# Swaps in a nanobody against nascent polypeptide-associated complex protein

Target, from Thermoplasma volcanium: MIPGRMNSREMRRLMAQMGIKSTEMDDVKKVIFVGKEKDYVIENAQVTMIEAQGVKTFQVVGDFRETPKKQEGKKEETFPEDDIKLVMDQTGVAREKAIEALKAASGEPAQAILNLTQK

Starting nanobody, numbered sequentially: EVQLVESGGGVVQPGGSLRLSCAASGFTIGNYFMYWYRQAAGIERELIASITPANVTYYVDSVKGRFTISRDNSENTMYLQMNSLRAEDTGLYYCAAGLLLFTDDDYEVLDSYWGQGTLVTVSS

The two are predicted to dock like this:
Amino acid sequence: MIPGRMNSREMRRLMAQMGIKSTEMDDVKKVIFVGKEKDYVIENAQVTMIEAQGVKTFQVVGDFRETPKKQEGKKEETFPEDDIKLVMDQTGVAREKAIEALKAASGEPAQAILNLTQK
Amino acid sequence: EVQLVESGGGVVQPGGSLRLSCAASGFTIGNYFMYWYRQAAGIERELIASITPANVTYYVDSVKGRFTISRDNSENTMYLQMNSLRAEDTGLYYCAAGLLLFTDDDYEVLDSYWGQGTLVTVSS
Repeated sequence: MIPGRMNSREMRRLMAQMGIKSTEMDDVKKVIFVGKEKDYVIENAQVTMIEAQGVKTFQVVGDFRETPKKQEGKKEETFPEDDIKLVMDQTGVAREKAIEALKAASGEPAQAILNLTQK
Repeated sequence: EVQLVESGGGVVQPGGSLRLSCAASGFTIGNYFMYWYRQAAGIERELIASITPANVTYYVDSVKGRFTISRDNSENTMYLQMNSLRAEDTGLYYCAAGLLLFTDDDYEVLDSYWGQGTLVTVSS
């Protein structure tokens, strides 16, 4: 036996003796690890479940990326499309300006319209 | 540089105990299958114990009940506690590590490493 090399035949025999089963989970396409500070995403995932003596572990191979968590206090505010259109229709301003006015008015279209129509 | 370094071997009387250590550097052992092998003079190297990343253990019959394999991922080290030692336990003890990628009822070895061995002598 050459040092530094594992014999794959011996390994298969050992795994069978330990009752190790591995099963590809073909219906899993994406894996998301939900972290405390950020999320970790694996796209185009190949997932294999390894079970030994009732203990399950998973190997995941794919396109890894990190993504910031959406924090509710830092979420970019979006407003109902009907409210944005109302502000645009009543004031003639562009969509982006209507959104800015809604933000300044805490999401209230009437206040946003009033603010945009002052002198 | 990647290394596995065994330690803890020595001379011990029959019935005695030894604890072997296998310290890894250059990689983390967490996702590796880890093994202890031994080689006595004139005999092929034999697997005696193994431990999975999930701490599932295996022992050959000749050491079952006397030896305990364990791992401590925070120390990046695997251990072999050897109790009730016998003259036939004399030999060179090697640790090994394998990183395996599994498929349906099969696997591929992505990385493997061997240590240099530590000598255990059980004699009166």

All structures and binding effects here are computed rather than measured, and may be mistaken.

## Trial 1: T57L and F102I

Binder Thr57 in CDR2 grazes target Gln53, while Phe102 in CDR3 nestles against target Met15, Ile20, Ser22 and Ile50. Briefly, what do these swaps do to binding?

Prediction: They impair it greatly.

No reliable complex emerges. Losing the well-surrounded ring is the likelier cause, though neither swap is tested alone.

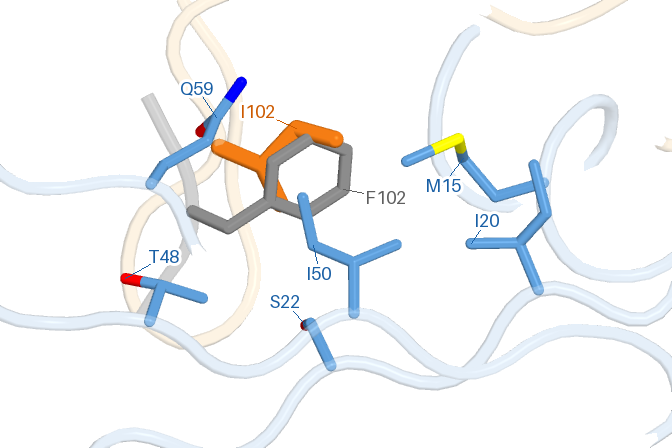
F102I near target Met15, Ile20 and Ile50, with the old side chain gray, the new orange and target residues blue. Only one of the repeated predictions is pictured each time, with dashes for its possible hydrogen bonds; the description keeps to bonds found in a majority of the models.

## Trial 2: V56A

Binder Val56 in CDR2 touches target Ala52 and Gln53. Does V56A improve complementarity?

Prediction: No, binding worsens.

Alanine keeps only Gln53 and is probably too small to cover this patch.

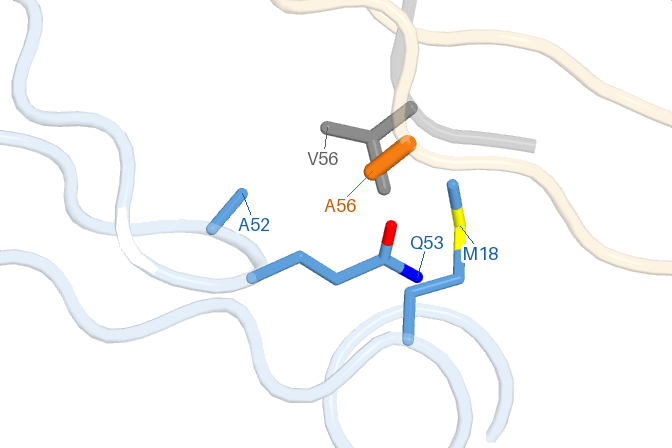
V56A beside target Met18, Ala52 and Gln53.

## Trial 3: T52F, A96F and L101Q

Binder Thr52 in CDR2 brushes target Met18. In CDR3, Ala96 has no steady partner and Leu101 skims target Gln59 and Val61. What is the binding consequence?

Prediction: None.

Phe52 reaches target Met18 and Ile20, and Phe96 meets target Met6, yet the added contacts bring no net benefit.

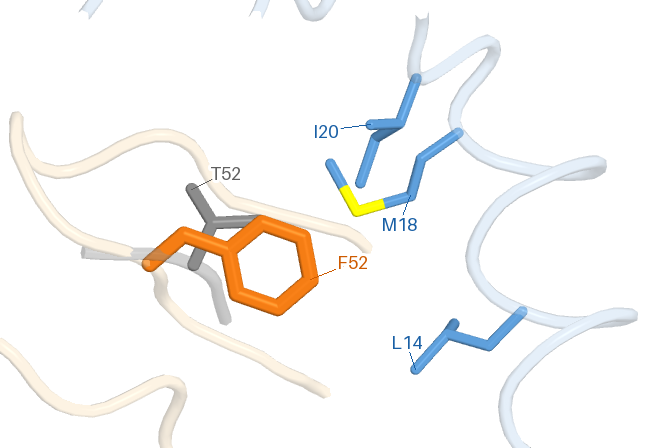
T52F with target Leu14, Met18 and Ile20.

## Trial 4: L101N and D106G

In the binder's CDR3, Leu101 hardly engages the target, while Asp106 forms a salt bridge with target Arg12. Do these swaps weaken or strengthen the grip?

Prediction: They weaken it.

The binder cannot be placed confidently. Glycine removes the charge and may loosen the loop, although L101N could share the blame.

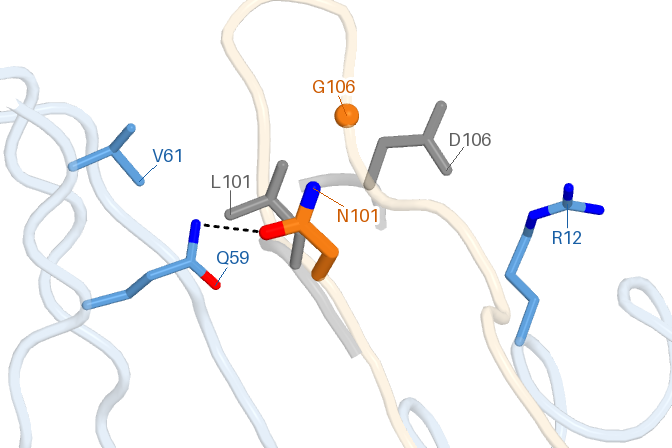
L101N and D106G with target Arg12, Gln59 and Val61.

## Trial 5: G98R and V109I

Binder Gly98 and Val109, both in CDR3, lack steady target contacts. This variant and the working design, still the starting sequence, bind about equally: true or false?

Prediction: True, about equally.

Arg98 rests against target Met11 and Ile109 just reaches it, apparently adding little.

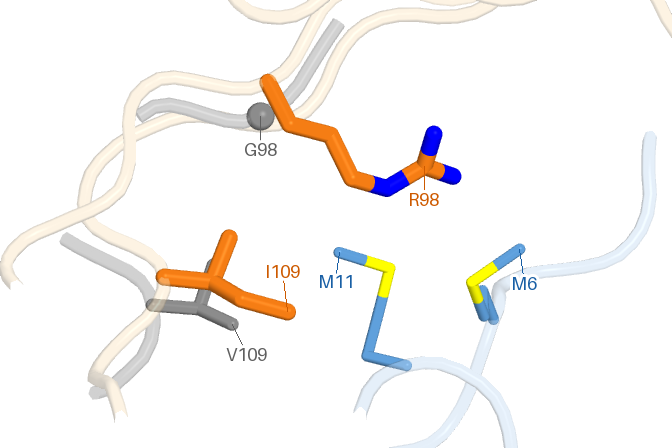
G98R and V109I near target Met6 and Met11.

## Trial 6: A54F

Binder Ala54 in CDR2 lightly touches target Val55 and Thr57. In brief, how does A54F affect binding?

Prediction: It impairs it.

The ring meets target Ile50 and Thr57, but contacts elsewhere disappear, including binder Tyr58 with target Gln17 and binder Tyr107 with target Met15. The bulk may shift how the binder sits.

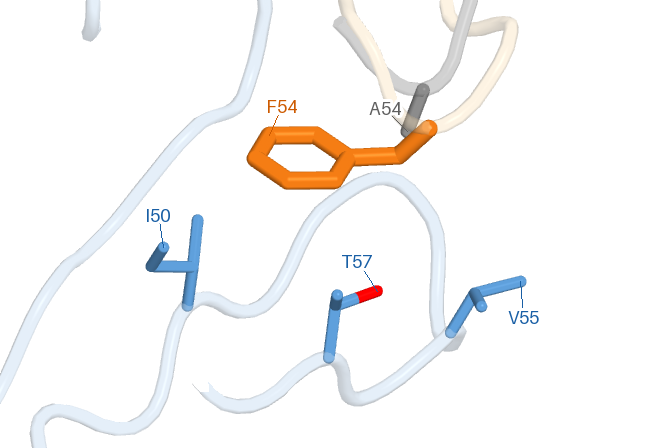
A54F beside target Ile50, Val55 and Thr57.

## Trial 7: Y107F

Binder Tyr107 in CDR3 lies against Met11 and Met15 on the target's helix. Does Y107F improve the fit?

Prediction: Yes, binding improves, and this becomes the working design.

Phe107 keeps both methionines and adds target Arg12, while binder Phe33 gains target Met15. Without its hydroxyl, the ring probably settles more easily onto this greasy surface.

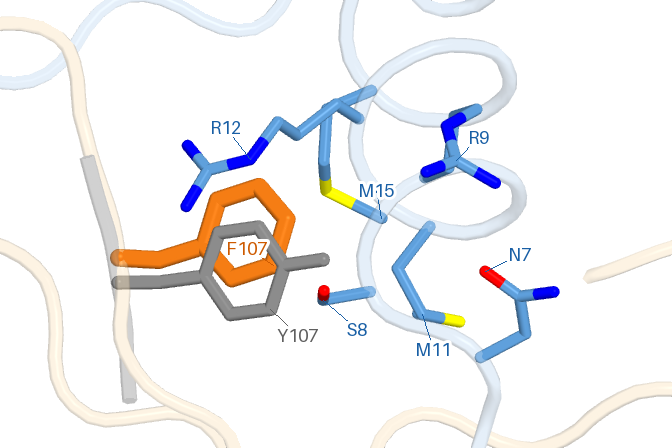
Y107F among target Met11, Arg12 and Met15.

## Trial 8: L101D and D105N

In CDR3, binder Leu101 skims target Gln59 and Val61, and Asp105 hydrogen-bonds through its backbone to target Ser22. Which verdict describes the effect on binding?

Prediction: None.

Asn105 preserves the backbone bonds. Asp101 gains a hydrogen bond to target Gln59, perhaps offset by neighboring binder residues losing theirs to target Gln59 and Thr48.

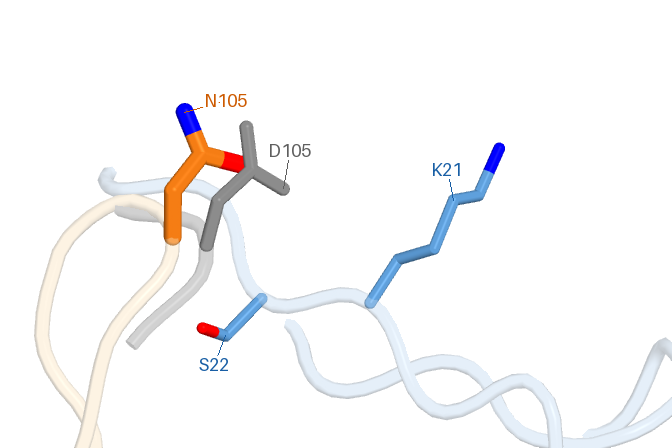
D105N beside target Lys21 and Ser22.

## Trial 9: V56I

Binder Val56 now touches target Ala52, Gln53 and Val55. Does V56I loosen or tighten the grip?

Prediction: It tightens it, and the swap joins the working design.

Ile56 trades target Ala52 for Met18 and keeps the others. Its extra carbon plausibly helps span the gap between the target's helix and Val55.

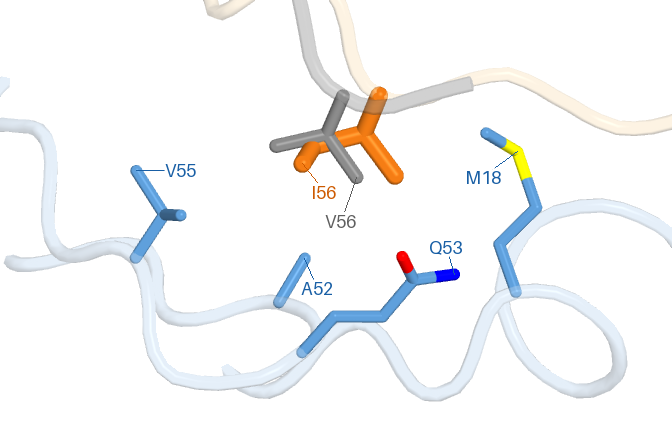
V56I with target Met18, Ala52, Gln53 and Val55.

## Trial 10: T103Q, D105S and F107M

In CDR3, the backbones of binder Thr103 and Asp105 bond to target Ser22, and Phe107 covers target Met11, Arg12 and Met15. Binding stays about the same: true or false?

Prediction: False; the variant binds far worse.

No dependable arrangement is found. Flexible methionine may replace the ring poorly, but the swaps cannot be separated.

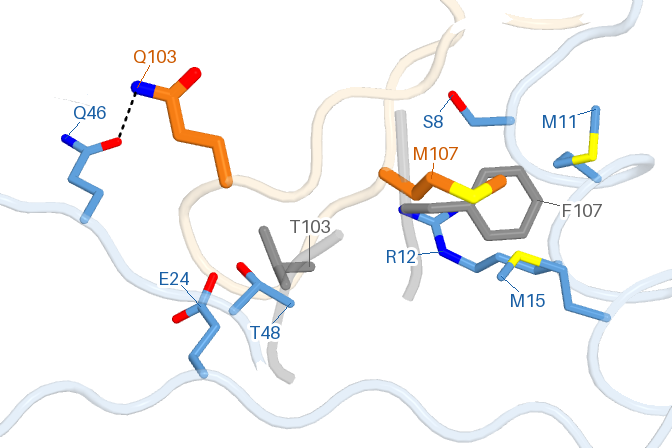
F107M and T103Q near target Met11, Arg12, Met15, Glu24 and Thr48.

## Trial 11: I56A

Binder Ile56 spans target Met18, Gln53 and Val55. In short, what happens to binding with alanine?

Prediction: It is impaired.

Only the Gln53 contact remains. Isoleucine over valine over alanine suggests that this site rewards hydrophobic reach.

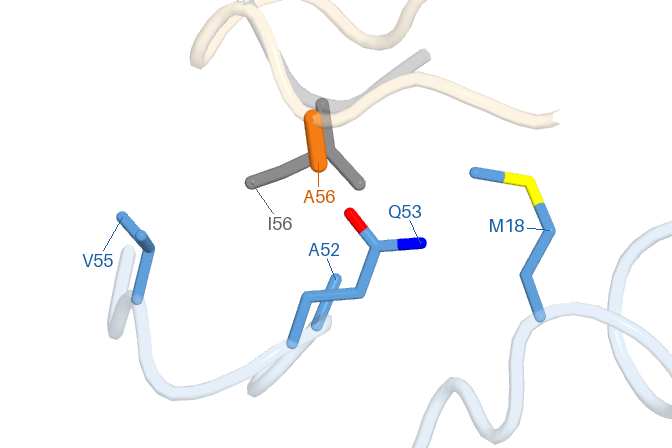
I56A near target Met18, Gln53 and Val55.

## Trial 12: L100V and V109I

In CDR3, binder Leu100 touches target Met15 and bonds through its backbone to target Gln59; Val109 has no lasting partner. Do the swaps improve complementarity?

Prediction: No, binding is essentially unchanged.

Ile109 gains target Met11, while Val100 keeps Met15 but loses the hydrogen bond. The effects may cancel.

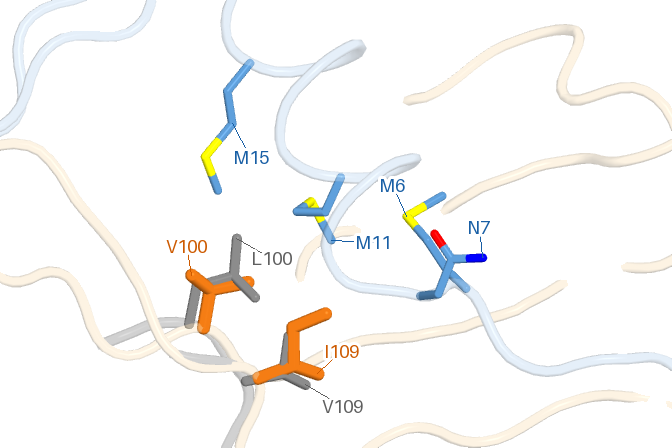
L100V and V109I with target Met11 and Met15.

## Trial 13: F33I

Binder Phe33 in CDR1 presses against target Met15 and Ile20. What follows for binding?

Prediction: Decline, and a large one.

There is no convincing bound structure. Isoleucine is also hydrophobic, so the ring's size and flat shape probably matter.

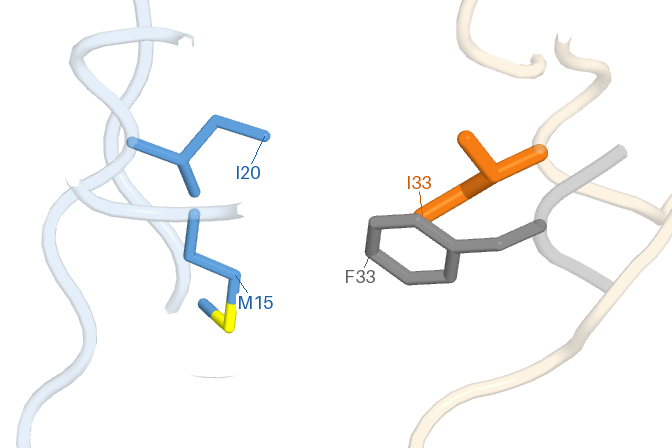
F33I beside target Met15 and Ile20.

## Trial 14: D104G

Binder Asp104 in CDR3 lies against target Glu24 despite their like charges, and its side chain hydrogen-bonds to that residue's backbone. Does D104G weaken or strengthen the grip?

Prediction: It weakens it greatly.

Gly104 makes backbone bonds to target Ser22, Thr23 and Glu24, but binder Tyr58 loses its contact with target Leu14 and its bond to Gln17. Aspartate's side-chain bond and lower flexibility likely outweigh any repulsion.

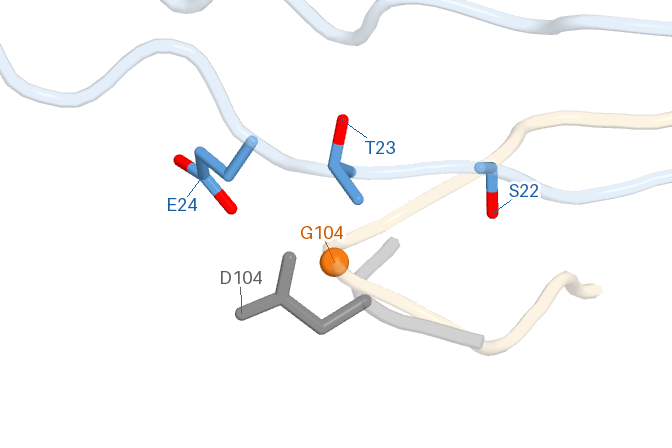
D104G alongside target Ser22, Thr23 and Glu24.

## Trial 15: T52I and G98D

Binder Thr52 in CDR2 now rests on target Met18, and Gly98 in CDR3 grazes target Met6. The variant and the working design bind about equally: true or false?

Prediction: False; the variant binds slightly better, and both swaps are kept.

Ile52 covers target Met18 and Ile20, and Asp98 touches target Met11. Isoleucine seems suited to its nonpolar patch, but either swap could be responsible, and Phe52 reached the same residues in a variant showing no gain.

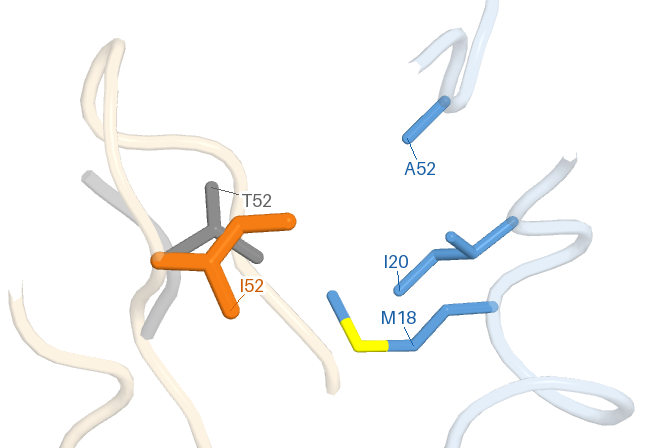
T52I with target Met18, Ile20 and Ala52.

## Trial 16: L100V, T103S and V109I

In CDR3, binder Leu100 now touches target Met11, and Val109 has no steady contact. The Leu100 and Thr103 backbones bond to target Gln59 and Ser22, respectively. Briefly, how does binding respond?

Prediction: It improves, and all three swaps are kept.

Those bonds persist, and Ile109 takes over the Met11 contact. L100V with V109I made no difference earlier, which hints at T103S, but the working design has since changed, so credit remains uncertain.

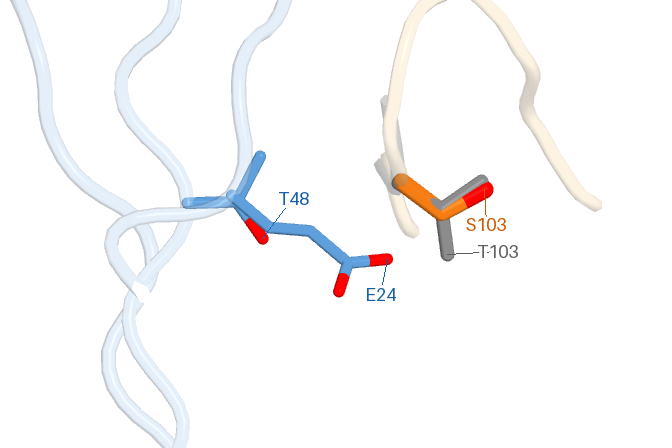
T103S near target Glu24 and Thr48.

## The design with T52I, V56I, G98D, L100V, T103S, Y107F and V109I

This is the best design overall, with a confidently modelled interface and far better predicted binding than the start.

Sequence: EVQLVESGGGVVQPGGSLRLSCAASGFTIGNYFMYWYRQAAGIERELIASIIPANITYYVDSVKGRFTISRDNSENTMYLQMNSLRAEDTGLYYCAADLVLFSDDDFEILDSYWGQGTLVTVSS

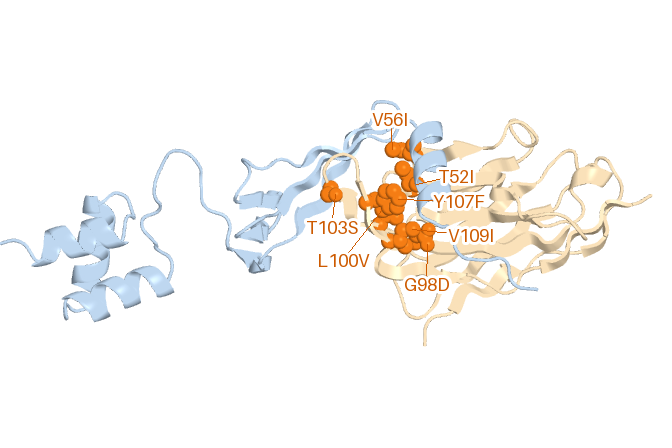
The whole final complex, target pale blue and binder pale orange, with side chains that differ from the start as orange spheres.

## What this target wants

The predictions favor hydrophobic cover for target Met11, Leu14, Met15, Met18 and Ile20. On the binder, that means phenylalanine at 33, 107 and probably 102, and isoleucine at 56 and possibly 52. Binder Tyr35 and Tyr58 also line this surface but are untested.

They also favor a CDR3 whose backbone bonds to target Ser22, Glu24, Thr48 and Gln59, with binder Asp104 retained and probably Asp106 facing target Arg12. Binder positions 98, 101 and 109 appear more tolerant.

The changes to avoid, by these predictions, are replacing the central rings with nonaromatic side chains, shrinking position 56, crowding position 54 with a ring, and putting glycine at 104 or perhaps 106.